A proline, exposed on a loop just ahead of a glycine-rich turn, was the landmark of this site on a GNAT domain-containing acetyltransferase from Alphaproteobacteria. The binder was a 65-residue minibinder. Nothing here was measured: every structure and every effect is a prediction.

Target sequence: MDQPNYRIEPQTPPLGDFLRLRKITGLTVYSEEAAQEGLKGTIAAATVYYGEQVVGIGRLVGDGGCVFVICDIAVDPVHQGNGLGKAIMASLMDYVQNNLKSKAYVMIIADLPANKLYEQFGFEATAPDSIGMAYRVP

Starting binder: SLEEIAAKYTEEELLEMGAKAEERGDYKEYYFAAELLRIKRGAFNSPNDMGLTAEQRAMALAYLQ

Structure prediction before any mutation:
Amino acid sequence: MDQPNYRIEPQTPPLGDFLRLRKITGLTVYSEEAAQEGLKGTIAAATVYYGEQVVGIGRLVGDGGCVFVICDIAVDPVHQGNGLGKAIMASLMDYVQNNLKSKAYVMIIADLPANKLYEQFGFEATAPDSIGMAYRVP
Amino acid sequence: SLEEIAAKYTEEELLEMGAKAEERGDYKEYYFAAELLRIKRGAFNSPNDMGLTAEQRAMALAYLQ
């Protein structure tokens, strides 16, 4: 990547940056209490810095053994176009490939057209044998 | 055209525009700066990155009006 100096760390994002990036990328904004508790459940994470500023995030959550979800993939709009989404996925998948047990199931709900990014890492739609389903607590 | 407008700014100027717009809460200008940056980077429809949502793109276009 022939870009300004981006640094990616395998670390849980700070709470404030997590909330900010979700807001500016158009993802659901959780309460501070929910986000603080949810970040404690992080199995692995990627946090992208531009200088001291956090400009990209991604997380792996799950039960630690069998079932995992990749979530919270977000890149600061003004830093998009620099391959950061792919770098975040590469960091998370490095953790998956080196740390998860055989047959561990890693899922993602892909907002279109991000499915094309995830396919580069071996993710496939589960259709027609199954479909993803979601419920948002009121 | 957005390409012609983007050519009038450096990447550094657009990053500064975006940072100041966000500080003020001017999200029309913020997403406008983001859109011009993506154009300058040649990242239109790249599978290697996230992009603006339709709502965010509409806000960027509204800034021009």

That proline was the target's Pro77. The binder's third helix lay over it and the neighbouring Val78, making contact through Tyr30, Tyr31, Ala34 and Leu37, while Arg41 hydrogen-bonded to the target backbone. The binder loop that followed ran along the target's turn at Gly81 to Gly83, and Gln56, in the binder's fourth helix, reached the backbone of target Ile24 and Thr25. Each mutant was made from the best binder so far, the baseline, and compared with it.

The first mutant, Y30N, ranked lower than the baseline. The binder's Tyr30 had rested against target Ile24, Pro77 and Val78 and hydrogen-bonded to Asp76. With asparagine there, the binder could not be placed with confidence. A short amide probably could neither cover that nonpolar surface nor reach the aspartate.

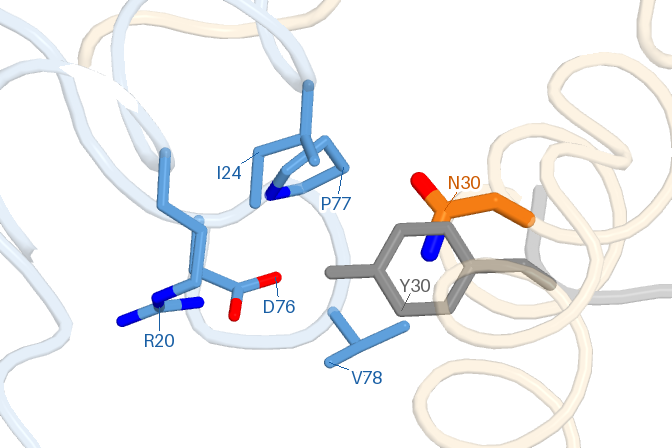
Y30N beside target Arg20, Ile24, Asp76, Pro77 and Val78, with the old side chain gray, the new one orange and target residues blue. These views use one predicted model apiece and draw its polar contacts as dashes; the description keeps to bonds found in a majority of the models.

P47D ranked higher and became the baseline. The proline, in the binder's loop, had only grazed target Lys116, Leu117 and Gln120. Aspartate lay against Lys116 and used its backbone to hydrogen-bond to Gln120. Removing the ring may have freed the backbone, and a negative charge plausibly suited the lysine, although no salt bridge appeared.

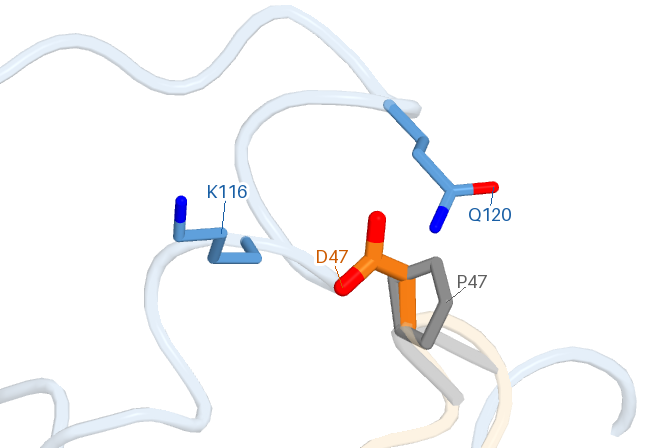
P47D with target Lys116 and Gln120.

Predicted affinity fell sharply with Y31M. Methionine still touched target Pro77, but it had no hydroxyl to maintain the tyrosine's hydrogen bond to the backbone of target Ile24. The binder's Tyr30 and Leu52 also slipped off Ile24 and Pro77, respectively. Despite new contacts elsewhere, the result suggested that Tyr31 helped to seat its neighbours.

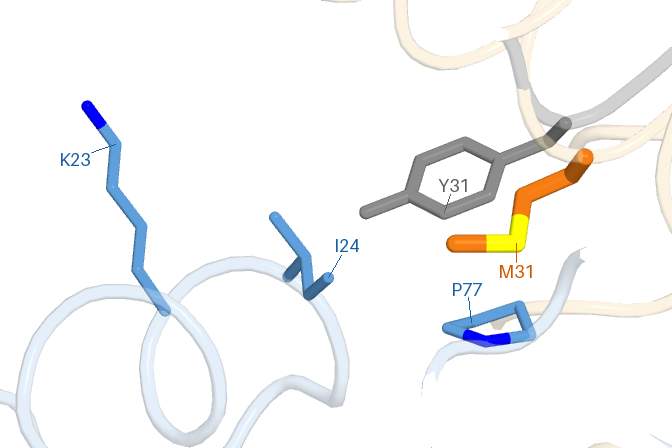
Y31M with target Lys23, Ile24 and Pro77.

The double mutant Y30F with R41E underperformed badly in silico and gave no reliable complex. Phenylalanine lacked the hydroxyl that had reached target Asp76. Glutamate could not donate the hydrogen bonds that Arg41, near the end of the third helix, had made to the backbone of target Val78 and Gln80. Either loss could have been responsible.

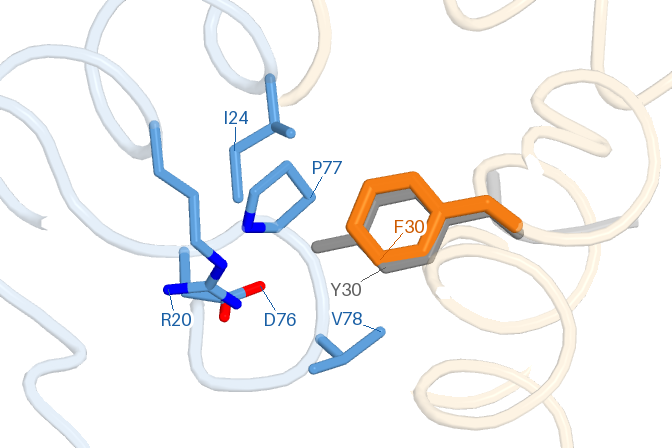
Y30F with target Arg20, Ile24, Asp76, Pro77 and Val78.

D49Q with G51S was far inferior by the score, and its binding mode was uncertain. The binder's Asp49 had accepted hydrogen bonds from the backbone of target Gly81, Asn82 and Gly83, a turn well suited to cradling an anion. Glutamine was longer and neutral. Serine, meanwhile, added a side chain where the binder's Gly51 backbone had bonded to target Gln80. The two effects could not be separated.

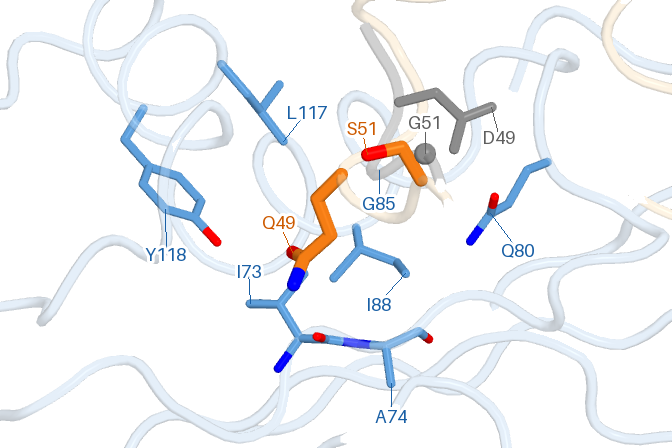
D49Q and G51S, superposed on the baseline pose, with target Ile73, Gln80, Gly85, Leu117 and Tyr118.

R41L with L52E ranked much lower, leaving no dependable model of the interface. Leucine could not reproduce the arginine's hydrogen bonds to the target backbone. Glutamate put a charge in the binder's loop where Leu52 had covered target Pro77. Both looked like chemical mismatches, though neither was tested alone.

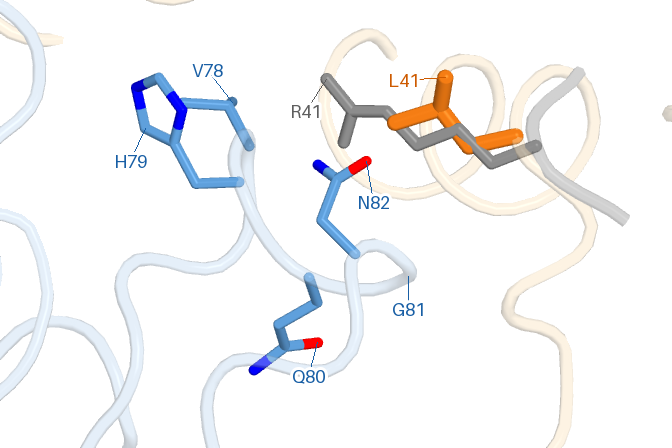
R41L, superposed on the baseline pose, with target Val78 through Asn82.

A34I with D47W was expected to reduce affinity greatly. The binder's Ala34 had sat directly against target Pro77 and Val78, where a branched side chain may not have had room. Tryptophan replaced the aspartate beside target Lys116. No convincing pose emerged, so crowding remained a guess.

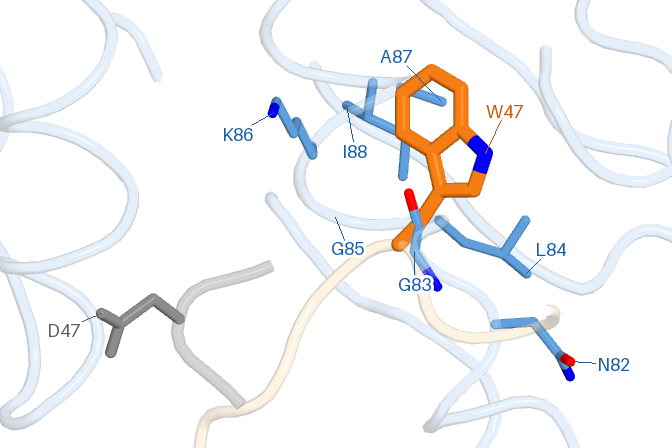
D47W, superposed on the baseline pose, with target Asn82 through Ile88.

For R41K with L52Y, predicted affinity dropped steeply and the docking became ambiguous. Lysine kept the charge but lacked the broad guanidinium that had bridged the backbone of target Val78 and Gln80. Tyrosine may equally have been too large for the leucine's place on target Pro77.

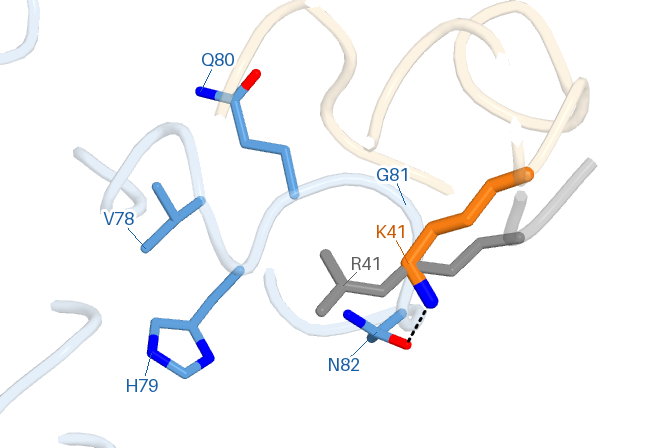
R41K with target Val78 through Asn82.

S46D with M50F outperformed the baseline in silico and replaced it. In the binder's loop, Met50 had touched target Ile73 and Val75. Phenylalanine kept both and extended to Gly85, Ala114 and Leu117, apparently filling a hydrophobic pocket more completely. Next door, the binder's Asp49 now also bonded to the backbone of target Leu84. Asp46 only brushed target Gly81, so the ring was the likelier contributor, although the pairing left that unproven.

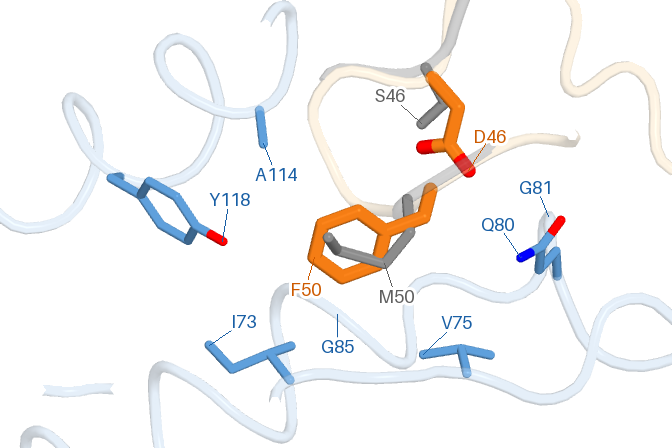
M50F and S46D with target Ile73, Val75, Gln80, Gly81, Gly85, Ala114 and Tyr118.

R38M with D49Q was inferior by the score. Methionine, on the third helix, settled against target Pro77 and Gln80, making more contact than the arginine had. Glutamine, however, gave up the aspartate's hydrogen bonds along the target backbone from Gly81 to Gly85 and merely skimmed Gly81 and Pro113. That loss probably outweighed the added packing.

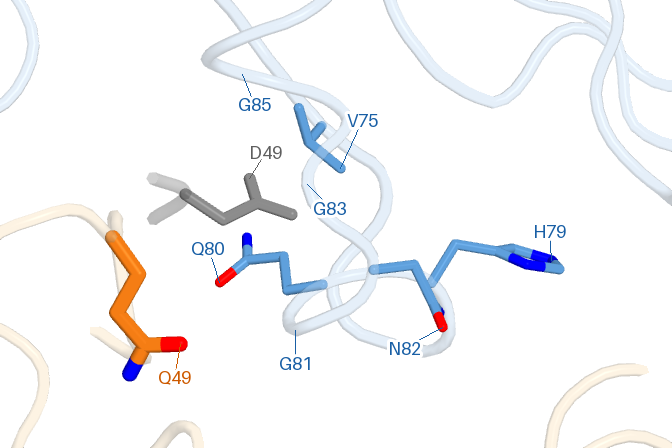
D49Q with target Val75, His79 through Gly83, and Gly85.

D47L with Q56L ranked far lower, and no trustworthy arrangement of the two chains was found. Both mutations exchanged a polar group for hydrocarbon. One removed the charge beside target Lys116, and the other removed the amide that had bonded to the backbone of target Ile24 and Thr25. Their shares of the loss were unknown.

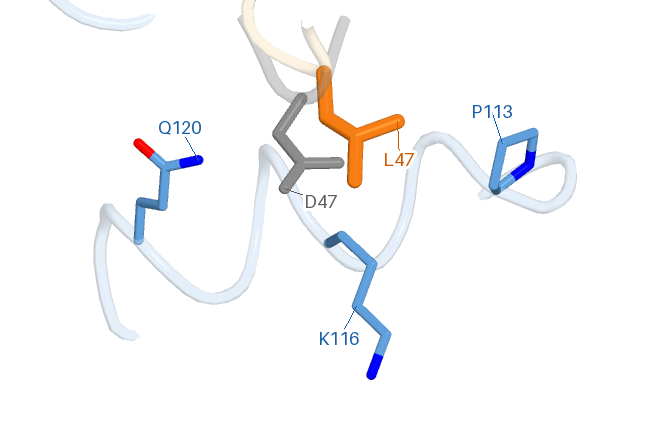
D47L with target Pro113, Lys116 and Gln120.

With D47W and Q56N, predicted affinity fell a long way. Tryptophan still leaned on target Lys116, but the backbone hydrogen bond to Gln120 was gone. Asparagine, one methylene shorter than glutamine, made no lasting contact with the target. An amide alone therefore seemed insufficient at binder position 56 without the length to reach target Ile24 and Thr25.

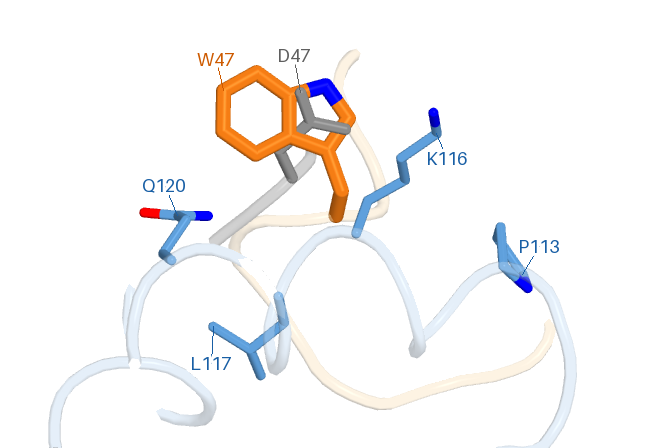
D47W with target Pro113, Lys116, Leu117 and Gln120.

G18A underperformed in silico. The glycine, on the binder's second helix, had scarcely reached target Val78, whereas the new methyl group pressed against it. At the same time, the binder's Tyr30 lost contact with target Ile24. The methyl may have acted as a wedge, gaining a local contact while displacing a more useful one.

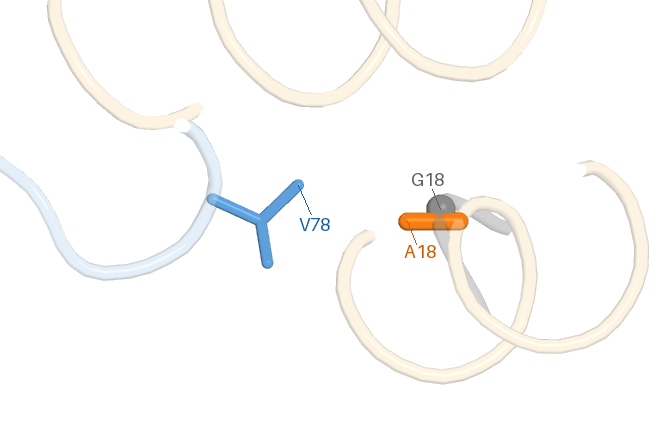
G18A with target Val78.

N48D with Q56T was expected to reduce affinity. Asn48, in the binder's loop, had made a backbone-to-backbone hydrogen bond with target Lys86 and another bond to Gln120. Aspartate stayed against the lysine but lost both bonds, despite the seemingly favourable charge. Threonine at binder position 56 no longer engaged the target, presumably because it too was short.

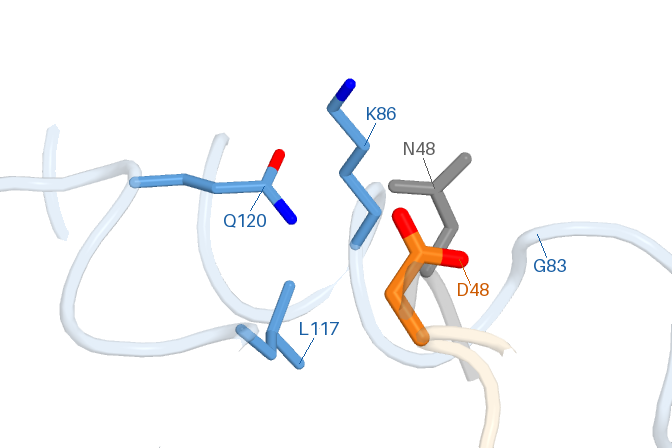
N48D with target Gly83, Lys86, Leu117 and Gln120.

R41I with F50I was markedly inferior by the score. Ile41 touched only target Gly81 and made none of the arginine's hydrogen bonds. Ile50 still met target Ile73, Val75 and Leu117 but fell short of Gly85 and Ala114. The binder's Asn48 also came away from target Lys86, suggesting that the two changes together had loosened the loop.

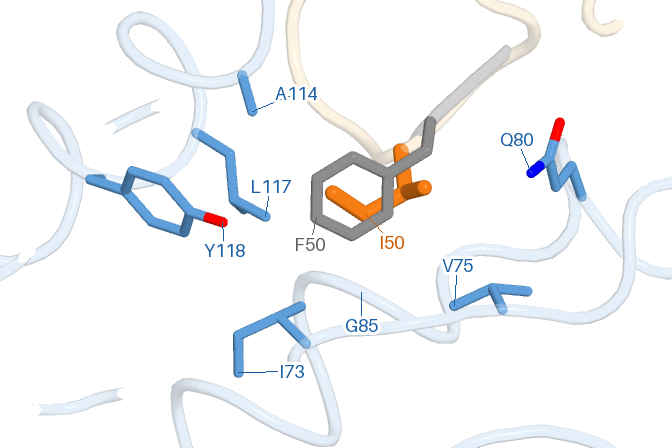
F50I with target Ile73, Val75, Gln80, Gly85, Ala114, Leu117 and Tyr118.

N45D with G51Y was expected to enhance affinity, and both mutations were carried forward. Tyrosine lay on target Gly81, whose lack of a side chain probably left room for a ring, and the binder's Leu52 gained a backbone hydrogen bond to target Gln80. In exchange, the binder's Asn48 lost its bond to target Gln120, and Phe50 left target Val75. Binder position 45 made no persistent contact before or after, so the contacts did not reveal whether it contributed.

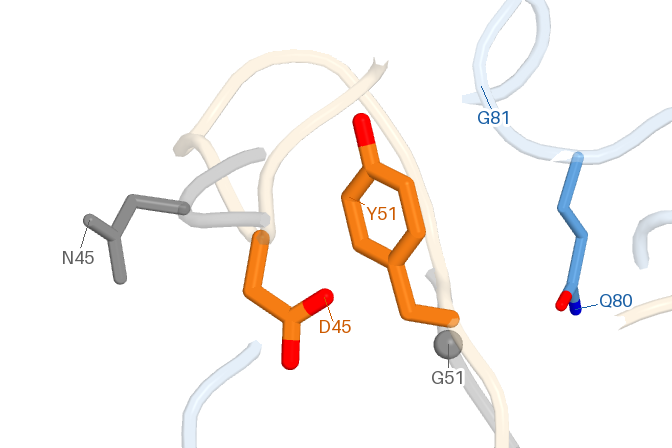
G51Y and N45D with target Gln80 and Gly81.

L52G ranked far below the baseline. Glycine preserved the backbone hydrogen bond to target Gln80 but left nothing to cover Pro77, and the binder's Tyr51 lost its hold on target Gly81. This single mutation showed that the leucine mattered in the model, probably both for burying the proline and for steadying the loop.

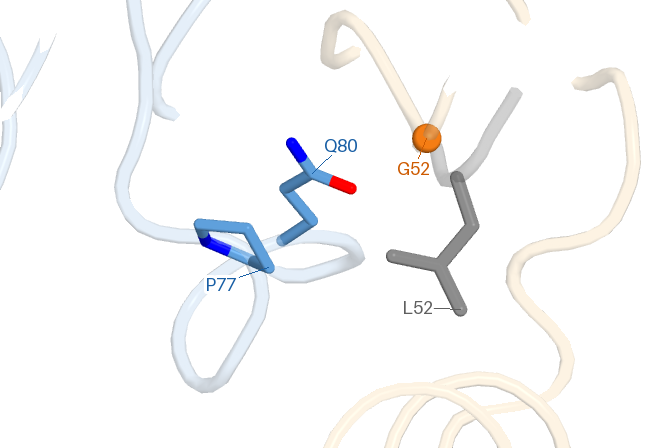
L52G with target Pro77 and Gln80.

R41K with Y51H underperformed by a wide margin in silico. Lysine touched target Asn82 but made neither of the backbone hydrogen bonds to Val78 and Gln80. The smaller histidine ring left target Gly81, and the binder's Asn48 again detached from target Lys86. Positive charge alone appeared not to replace Arg41, although the histidine may have shared the blame.

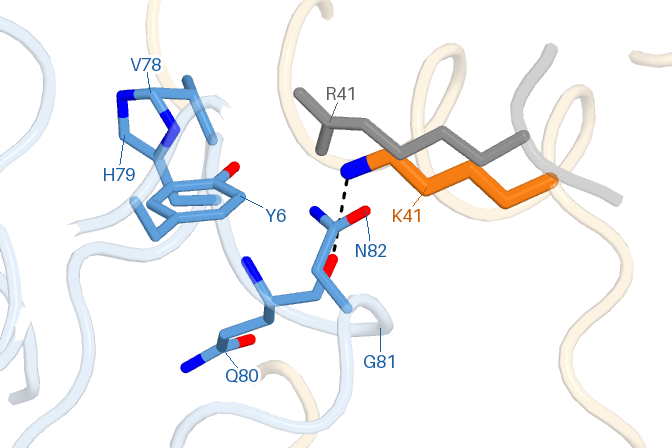
R41K with target Tyr6 and Val78 through Asn82.

Predicted affinity fell with G18A and K28R. Binder position 28, on the third helix, stayed clear of the target as either lysine or arginine. Alanine again pressed on target Val78, and the binder's Tyr30 again left target Ile24, repeating the pattern of G18A alone and supporting the idea of a wedge.

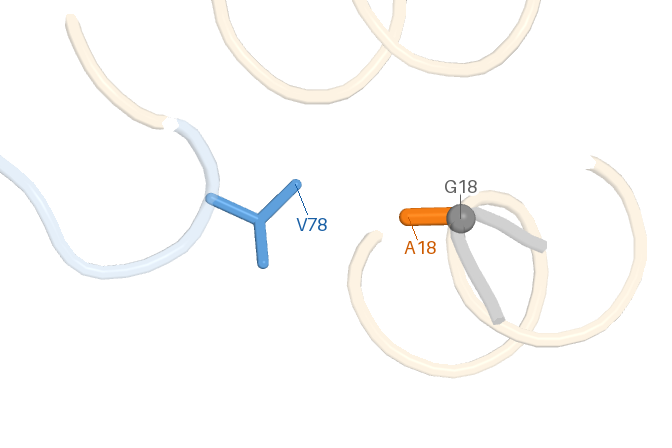
G18A with target Val78.

The best design overall carried N45D, S46D, P47D, M50F and G51Y, all in the binder's loop. It ranked far higher than the starting binder, and its interface was predicted with confidence.

Final binder: SLEEIAAKYTEEELLEMGAKAEERGDYKEYYFAAELLRIKRGAFDDDNDFYLTAEQRAMALAYLQ

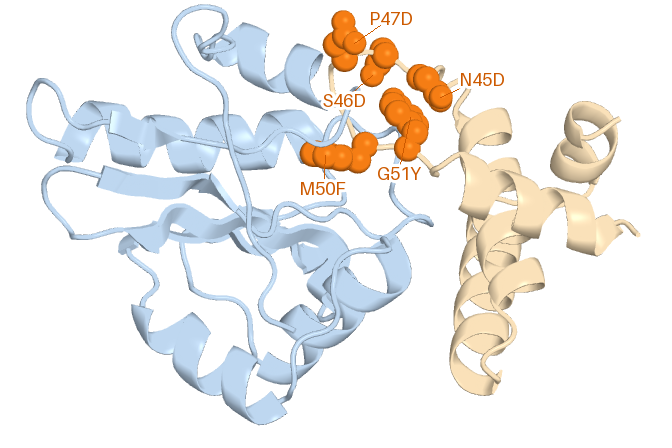
The whole final complex, with the target pale blue, the binder pale orange and side chains that differ from the start as orange spheres.

Taken together, the predictions favoured a close, nonpolar cover for target Pro77 and Val78, supplied by the binder's Tyr30, Tyr31, Ala34, Leu37 and Leu52. The two tyrosines also made hydrogen bonds, to target Asp76 and the Ile24 backbone, respectively. Single mutations supported keeping both tyrosines and Leu52, and leaving binder position 18 as glycine.

The target's exposed backbone appeared to call for polar groups of the right length and shape: arginine at binder position 41 for target Val78 and Gln80, aspartate at 49 for the Gly81 to Gly85 turn, asparagine at 48 beside Lys86, and glutamine at 56 for Ile24 and Thr25. These preferences rested on paired mutations and were less certain individually.

The higher-ranking designs placed aspartate at binder position 47 beside target Lys116, phenylalanine at 50 in the pocket lined by target Ile73, Gly85, Ala114, Leu117 and Tyr118, and tyrosine at 51 over target Gly81. The predictions argued against crowding target Val78, uncovering Pro77 or replacing the side chains that bonded to the target backbone, even with close relatives such as lysine for arginine or asparagine for glutamine.